An aspartate in a loop, just ahead of a helix, sat in the middle of the site studied here, with a second loop bearing more aspartates nearby. The target was a VOC family protein from Alphaproteobacteria, and the binder was a nanobody. Every structure and binding outcome below was computed, with no experimental measurement behind it.

Target sequence: MSTPISEHEPNLEQGPNLEHVNVTVTDPARTAELMNQIFGWKTRWHGPSLQGGYTYHVGTDDSYLALYTPSDPKDVDRNSKQTGNLNHVGVVVADLEAVEAQVKAAGFTPFNHANYKPGRRFYFHDNDNIEFEIVSYS

Starting nanobody: QVQLVESGGALVQPGGSLRLSCAASGFAVSRYYIRWYRQAPGKEREWVAGMISDGSWTSYEDSVKGRFTISRDDARNTVYLQMNSLKPEDTAVYYCNVYLGKSYWGQGTQVTVSS

Residues are numbered sequentially along each chain, not by an antibody scheme. That central aspartate was the target's Asp27, and the binder met it with CDR1 and CDR2. Every swap below was made in the binder.

The first mutant combined D54W and W57H in CDR2. Asp54 had touched the target's Ala29 and hydrogen-bonded to its Tyr56, while Trp57 lay against its Gly53 and Tyr54. Affinity was estimated to be far below that of the starting design, which remained the current lead. No reliable pose emerged, so neither swap could be blamed individually.

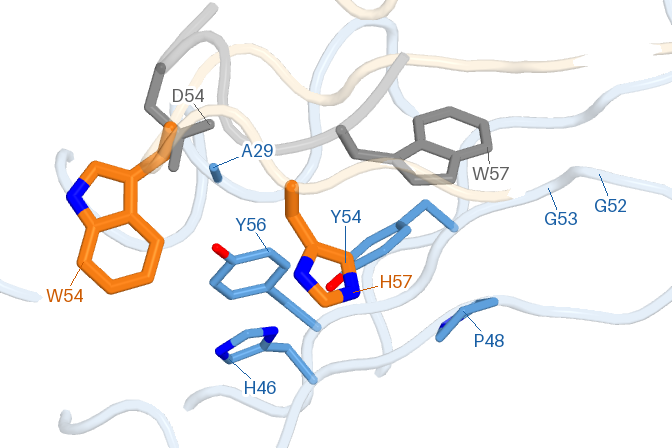
W57H and D54W near the target's Ala29, Gly53, Tyr54 and Tyr56, with old side chains gray, new ones orange and target residues blue. The close-ups each come from a single predicted structure, whose polar contacts are dashed; the text follows the consensus of the predictions, so the two can differ.

Next came Y33R in CDR1 and S56F in CDR2. Tyr33 had rested on the target's Thr26, Asp27 and Pro73 and bonded to its Ser71 backbone; Ser56 had no lasting contact. The pair was predicted to be highly beneficial for binding, and this mutant became the current lead. Arg33 kept those contacts and added hydrogen bonds to the target's Thr69 and the backbone of Thr26 and Pro70. Phe56 met the target's His46, and the binder's Arg35 gained a salt bridge to Asp75. Arginine's long, donor-rich side chain probably suited these backbone oxygens, though the new ring may also have helped.

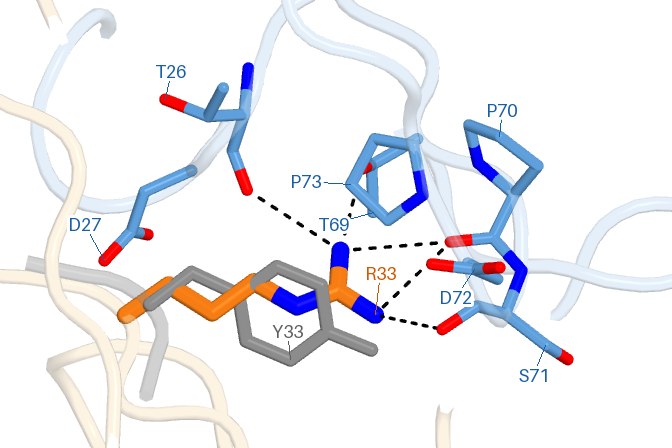
Y33R among the target's Thr26, Asp27, Thr69, Pro70 and Ser71.

Y32W and I34M in CDR1 were tried with S59V in CDR2. Tyr32 had only grazed the target's Asp27, Arg30 and Asn127, Ile34 had no steady contact, and Ser59 touched its Ser71. Modelled binding rose, and all three swaps were carried forward. Trp32 settled against the target's Arg30 and Asn127, while Met34 and Val59 changed little at the interface. The larger ring was the likeliest contributor, since it could reach surface that tyrosine had skimmed.

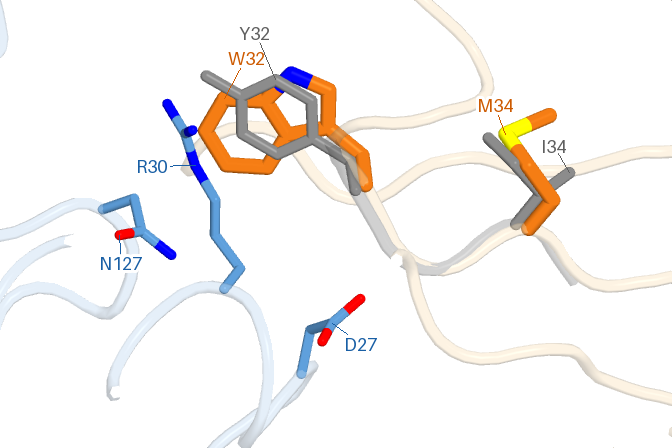
Y32W and I34M, with the target's Asp27, Arg30 and Asn127.

W32Y and D54Y replaced that tryptophan and the aspartate bonded to the target's Tyr56. This mutant's estimated affinity was lower than the current lead's. Tyr32 again made only glancing contact, and the new tyrosine at 54 leaned on the target's Glu33 without the old hydrogen bond. Phe56 also left the target's His46. New contacts from the binder's Tyr99 apparently did not compensate.

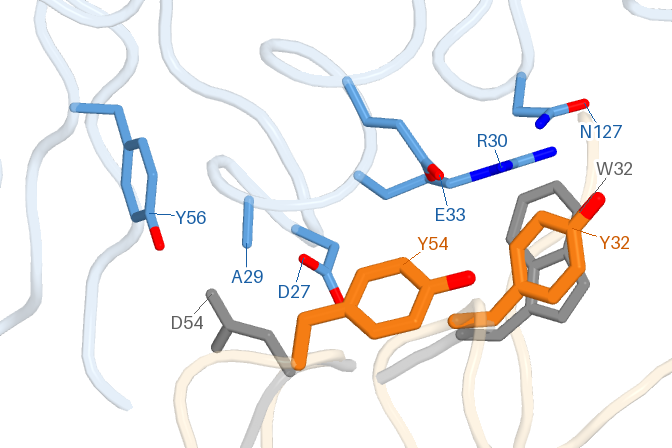
D54Y and W32Y near the target's Ala29, Arg30, Glu33 and Tyr56.

Another mutant carried W32R, I52F and G101L. Trp32 had covered the target's Arg30 and Asn127, Ile52 in CDR2 touched its Tyr54, and Gly101 in CDR3 brushed its Asn127. The set was predicted to be severely detrimental to binding. With no dependable pose, charge repulsion from Arg30 and crowding by the larger side chains remained guesses.

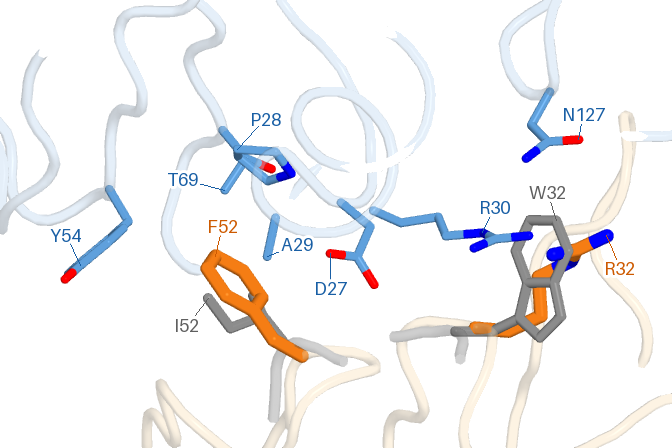
I52F and W32R near the target's Arg30, Tyr54 and Asn127.

R31K, W32Y and I52R followed. Arg31 in CDR1 had been salt-bridged to the target's Glu33 but close to the like charge of its Arg30; Trp32 and Ile52 sat as before. Binding dropped sharply in the model. Lys31 kept the unfavorable neighbor and lost the salt bridge. Tyr32 and Arg52 retained their predecessors' partners, but the binder's Asp54 let go of the target's Ala29 and Tyr56, suggesting that CDR2 had been disturbed.

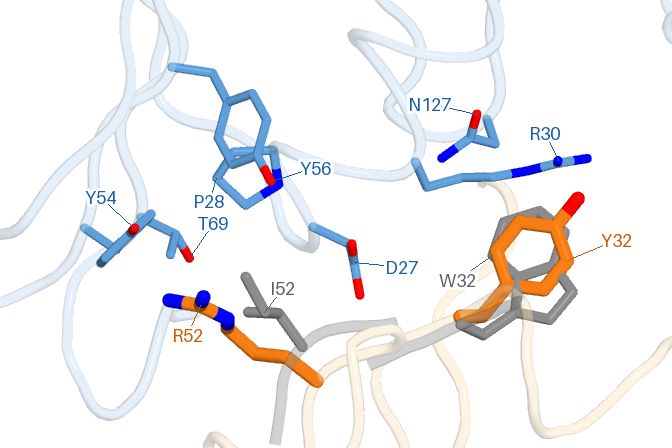
I52R and W32Y near the target's Arg30, Tyr54 and Asn127.

D54E, F56M and S103D altered residues that had contacted the target's Tyr56, His46 and Asp75, respectively. Affinity was estimated to fall below the current lead's. Glu54 lay near the target's Glu33, Met56 found no steady partner, and Asp103 in CDR3 faced the target's Asp75. Trading hydrogen bonds for repulsion between acids probably contributed.

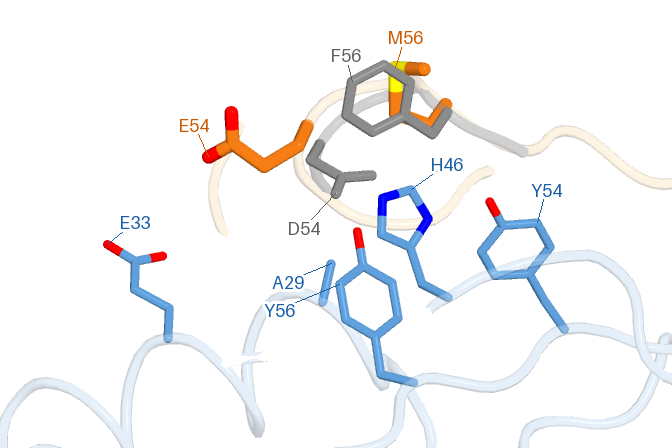
D54E and F56M near the target's Glu33, His46 and Tyr56.

W32E and G101Q came with S53W in CDR2. Trp32 and Gly101 had bordered the target's Asn127, while Ser53 bonded to its Asp27 through both backbone and side chain. The combination was predicted to harm binding greatly. Yet Glu32 formed a salt bridge with the target's Arg30, Gln101 bonded to the loop around Asn127, and Trp53 spread along the helix. The loss of serine's side-chain bond and of the bridge from Arg31 to the target's Glu33 may have mattered more: extra contacts did not guarantee a better prediction.

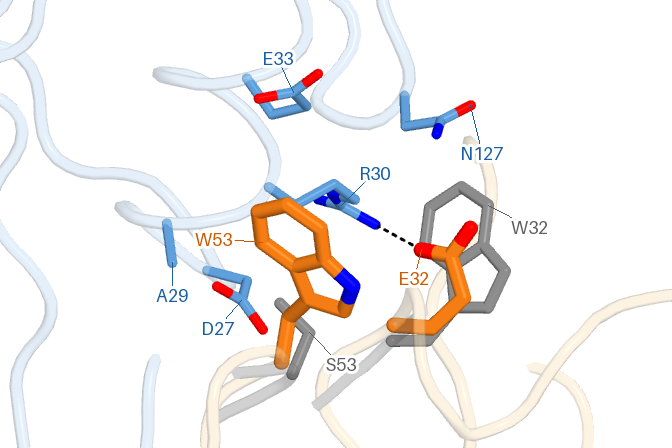
S53W and W32E with the target's Asp27, Ala29, Arg30 and Glu33.

I52P, S53E and F56I all fell in CDR2, where the old residues had met the target's Tyr54, Asp27 and His46, respectively. Modelled binding plunged, and no trustworthy pose was found. Proline might have distorted the loop, and glutamate would have brought a negative charge toward Asp27.

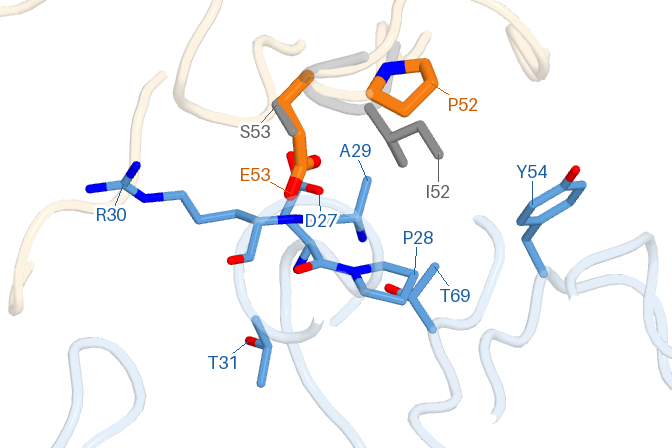
S53E and I52P, overlaid on the earlier design's pose, near the target's Asp27 and Tyr54.

R31N, W32Y and R33K reworked CDR1. Arg31 had paired with the target's Glu33, Trp32 lay on its Arg30, and Arg33 linked the target's two loops. Estimated affinity was far lower than the current lead's. Asn31 touched the target's Arg30, and Tyr32 scarcely did. Lys33 still bonded to the target's Thr69 and Pro70 but no longer to the backbone of Thr26 or Ser71. Positive charge alone seemed a poor substitute for arginine's broad tip, although the accompanying swaps clouded the comparison.

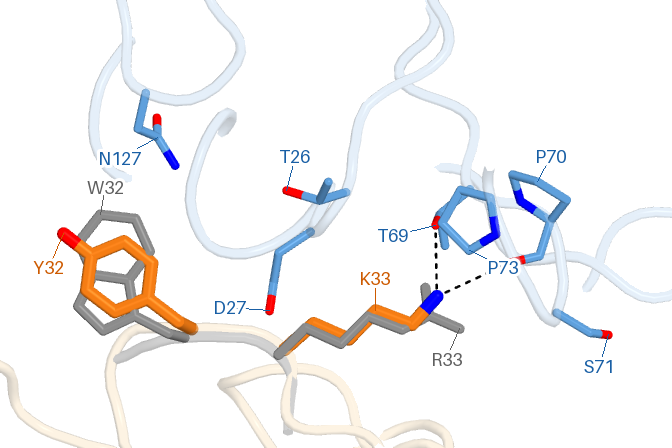
R33K and W32Y with the target's Thr26, Thr69, Pro70, Ser71 and Asn127.

R33N and W57S replaced the same arginine and the tryptophan lying on the target's Gly53, Tyr54 and Thr69. They were predicted to be very damaging to binding. No pose could be placed with confidence; both new side chains were plausibly too short to reach the old partners.

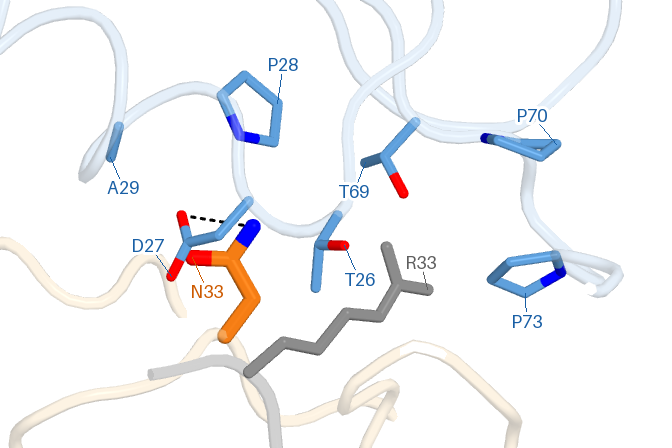
R33N near the target's Thr26, Asp27, Thr69 and Pro70.

R31D, R35L and S53R were tested together. Arg31 had paired with the target's Glu33, Arg35 in CDR1 with its Asp72 and Asp75, and Ser53 with its Asp27. Computed binding dropped steeply. No credible pose was available to explain why, though leucine could not have supplied the charge that matched the acidic loop.

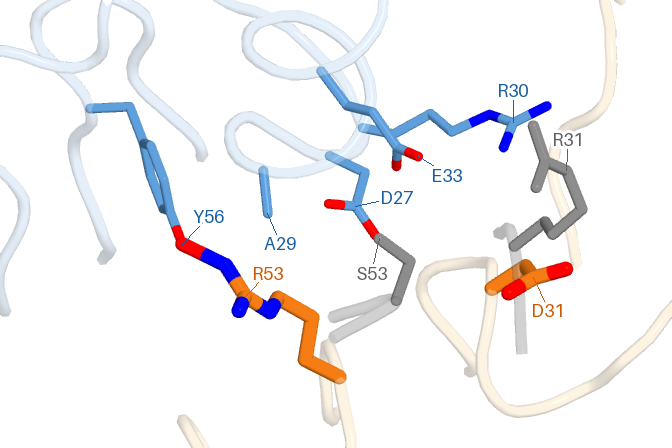
S53R and R31D near the target's Asp27, Arg30 and Glu33.

A28T and R31S in CDR1 were joined by L100K in CDR3. Of the old residues, only Arg31 had steady contacts, lying between the target's Glu33 and Arg30. Affinity was estimated to be higher than the current lead's, and this mutant took its place. Ser31 hydrogen-bonded through its backbone to the target's Arg30, while Thr28 and Lys100 made no lasting contact. Relief of repulsion may have outweighed the lost salt bridge, but no mutant isolated that swap.

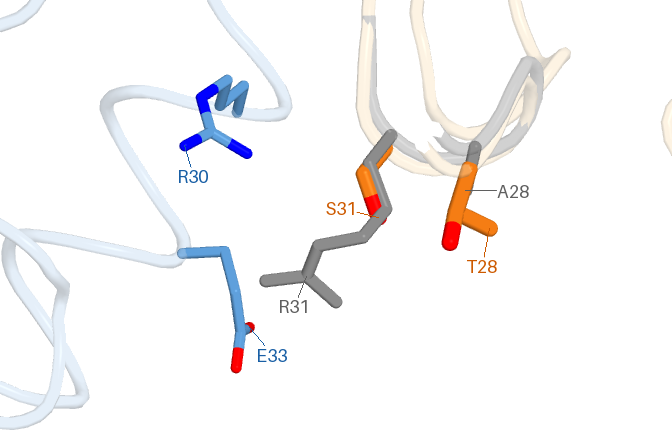
R31S and A28T, with the target's Arg30 and Glu33.

S53N and S103A changed serines that had bonded to the target's Asp27 and Arg30 backbone, and to its Asp75, respectively. The pair was predicted to be strongly detrimental to binding. Asn53 gained a bond to the target's Glu33 but lost the side-chain bond to Asp27, and Ala103 hardly reached Asp75. Small hydroxyl groups seemed well suited to these carboxylates.

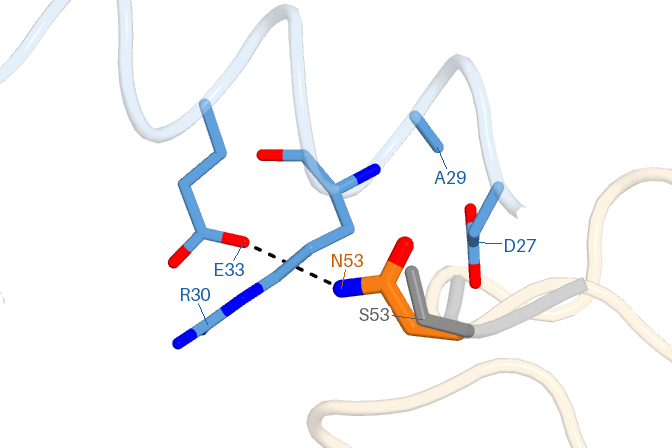
S53N with the target's Asp27, Ala29, Arg30 and Glu33.

S31G, D54V and S103N replaced residues hydrogen-bonded to the target's Arg30, Tyr56 and Asp75, respectively. Binding fell in the model. All of those bonds disappeared, although Val54 still touched the target's Ala29, and the framework's Tyr37 lost its bond to the target's Asp72. The thinner polar network was the likely cause.

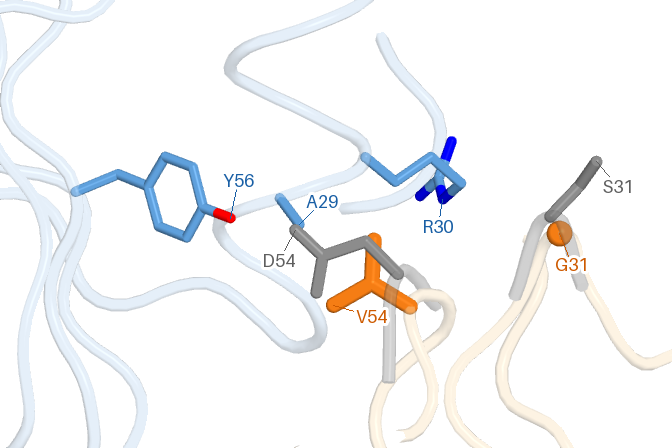
D54V and S31G near the target's Ala29, Arg30 and Tyr56.

The best design overall was therefore the mutant that added A28T, R31S and L100K to Y33R, S56F, Y32W, I34M and S59V. It was predicted to bind far better than the start, with a confidently modelled interface.

Final nanobody: QVQLVESGGALVQPGGSLRLSCAASGFTVSSWRMRWYRQAPGKEREWVAGMISDGFWTVYEDSVKGRFTISRDDARNTVYLQMNSLKPEDTAVYYCNVYKGKSYWGQGTQVTVSS

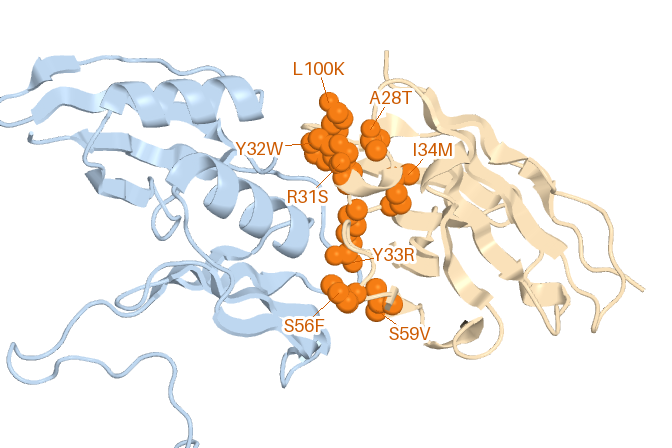
The whole final complex, with the target pale blue, the binder pale orange and side chains that differ from the start as orange spheres.

For this target, the predictions favored hydrogen-bond donors facing the acidic loops: binder Arg33 among the backbone oxygens, Ser53 at Asp27, Arg35 and Ser103 at Asp75, and Tyr37 at Asp72. Around that core they favored aromatic rings, with binder Trp32 on the target's Arg30 and Asn127, Phe56 on its His46 and Trp57 on its Gly53 and Tyr54. A short acid at binder position 54 suited the target's Tyr56, and a neutral serine at 31 suited its Arg30. They disfavored mutants that enlarged position 53, shortened 33 or 57, or put acids beside the target's Glu33 and Asp75. Because the swaps always came in groups, each of these preferences remained an inference.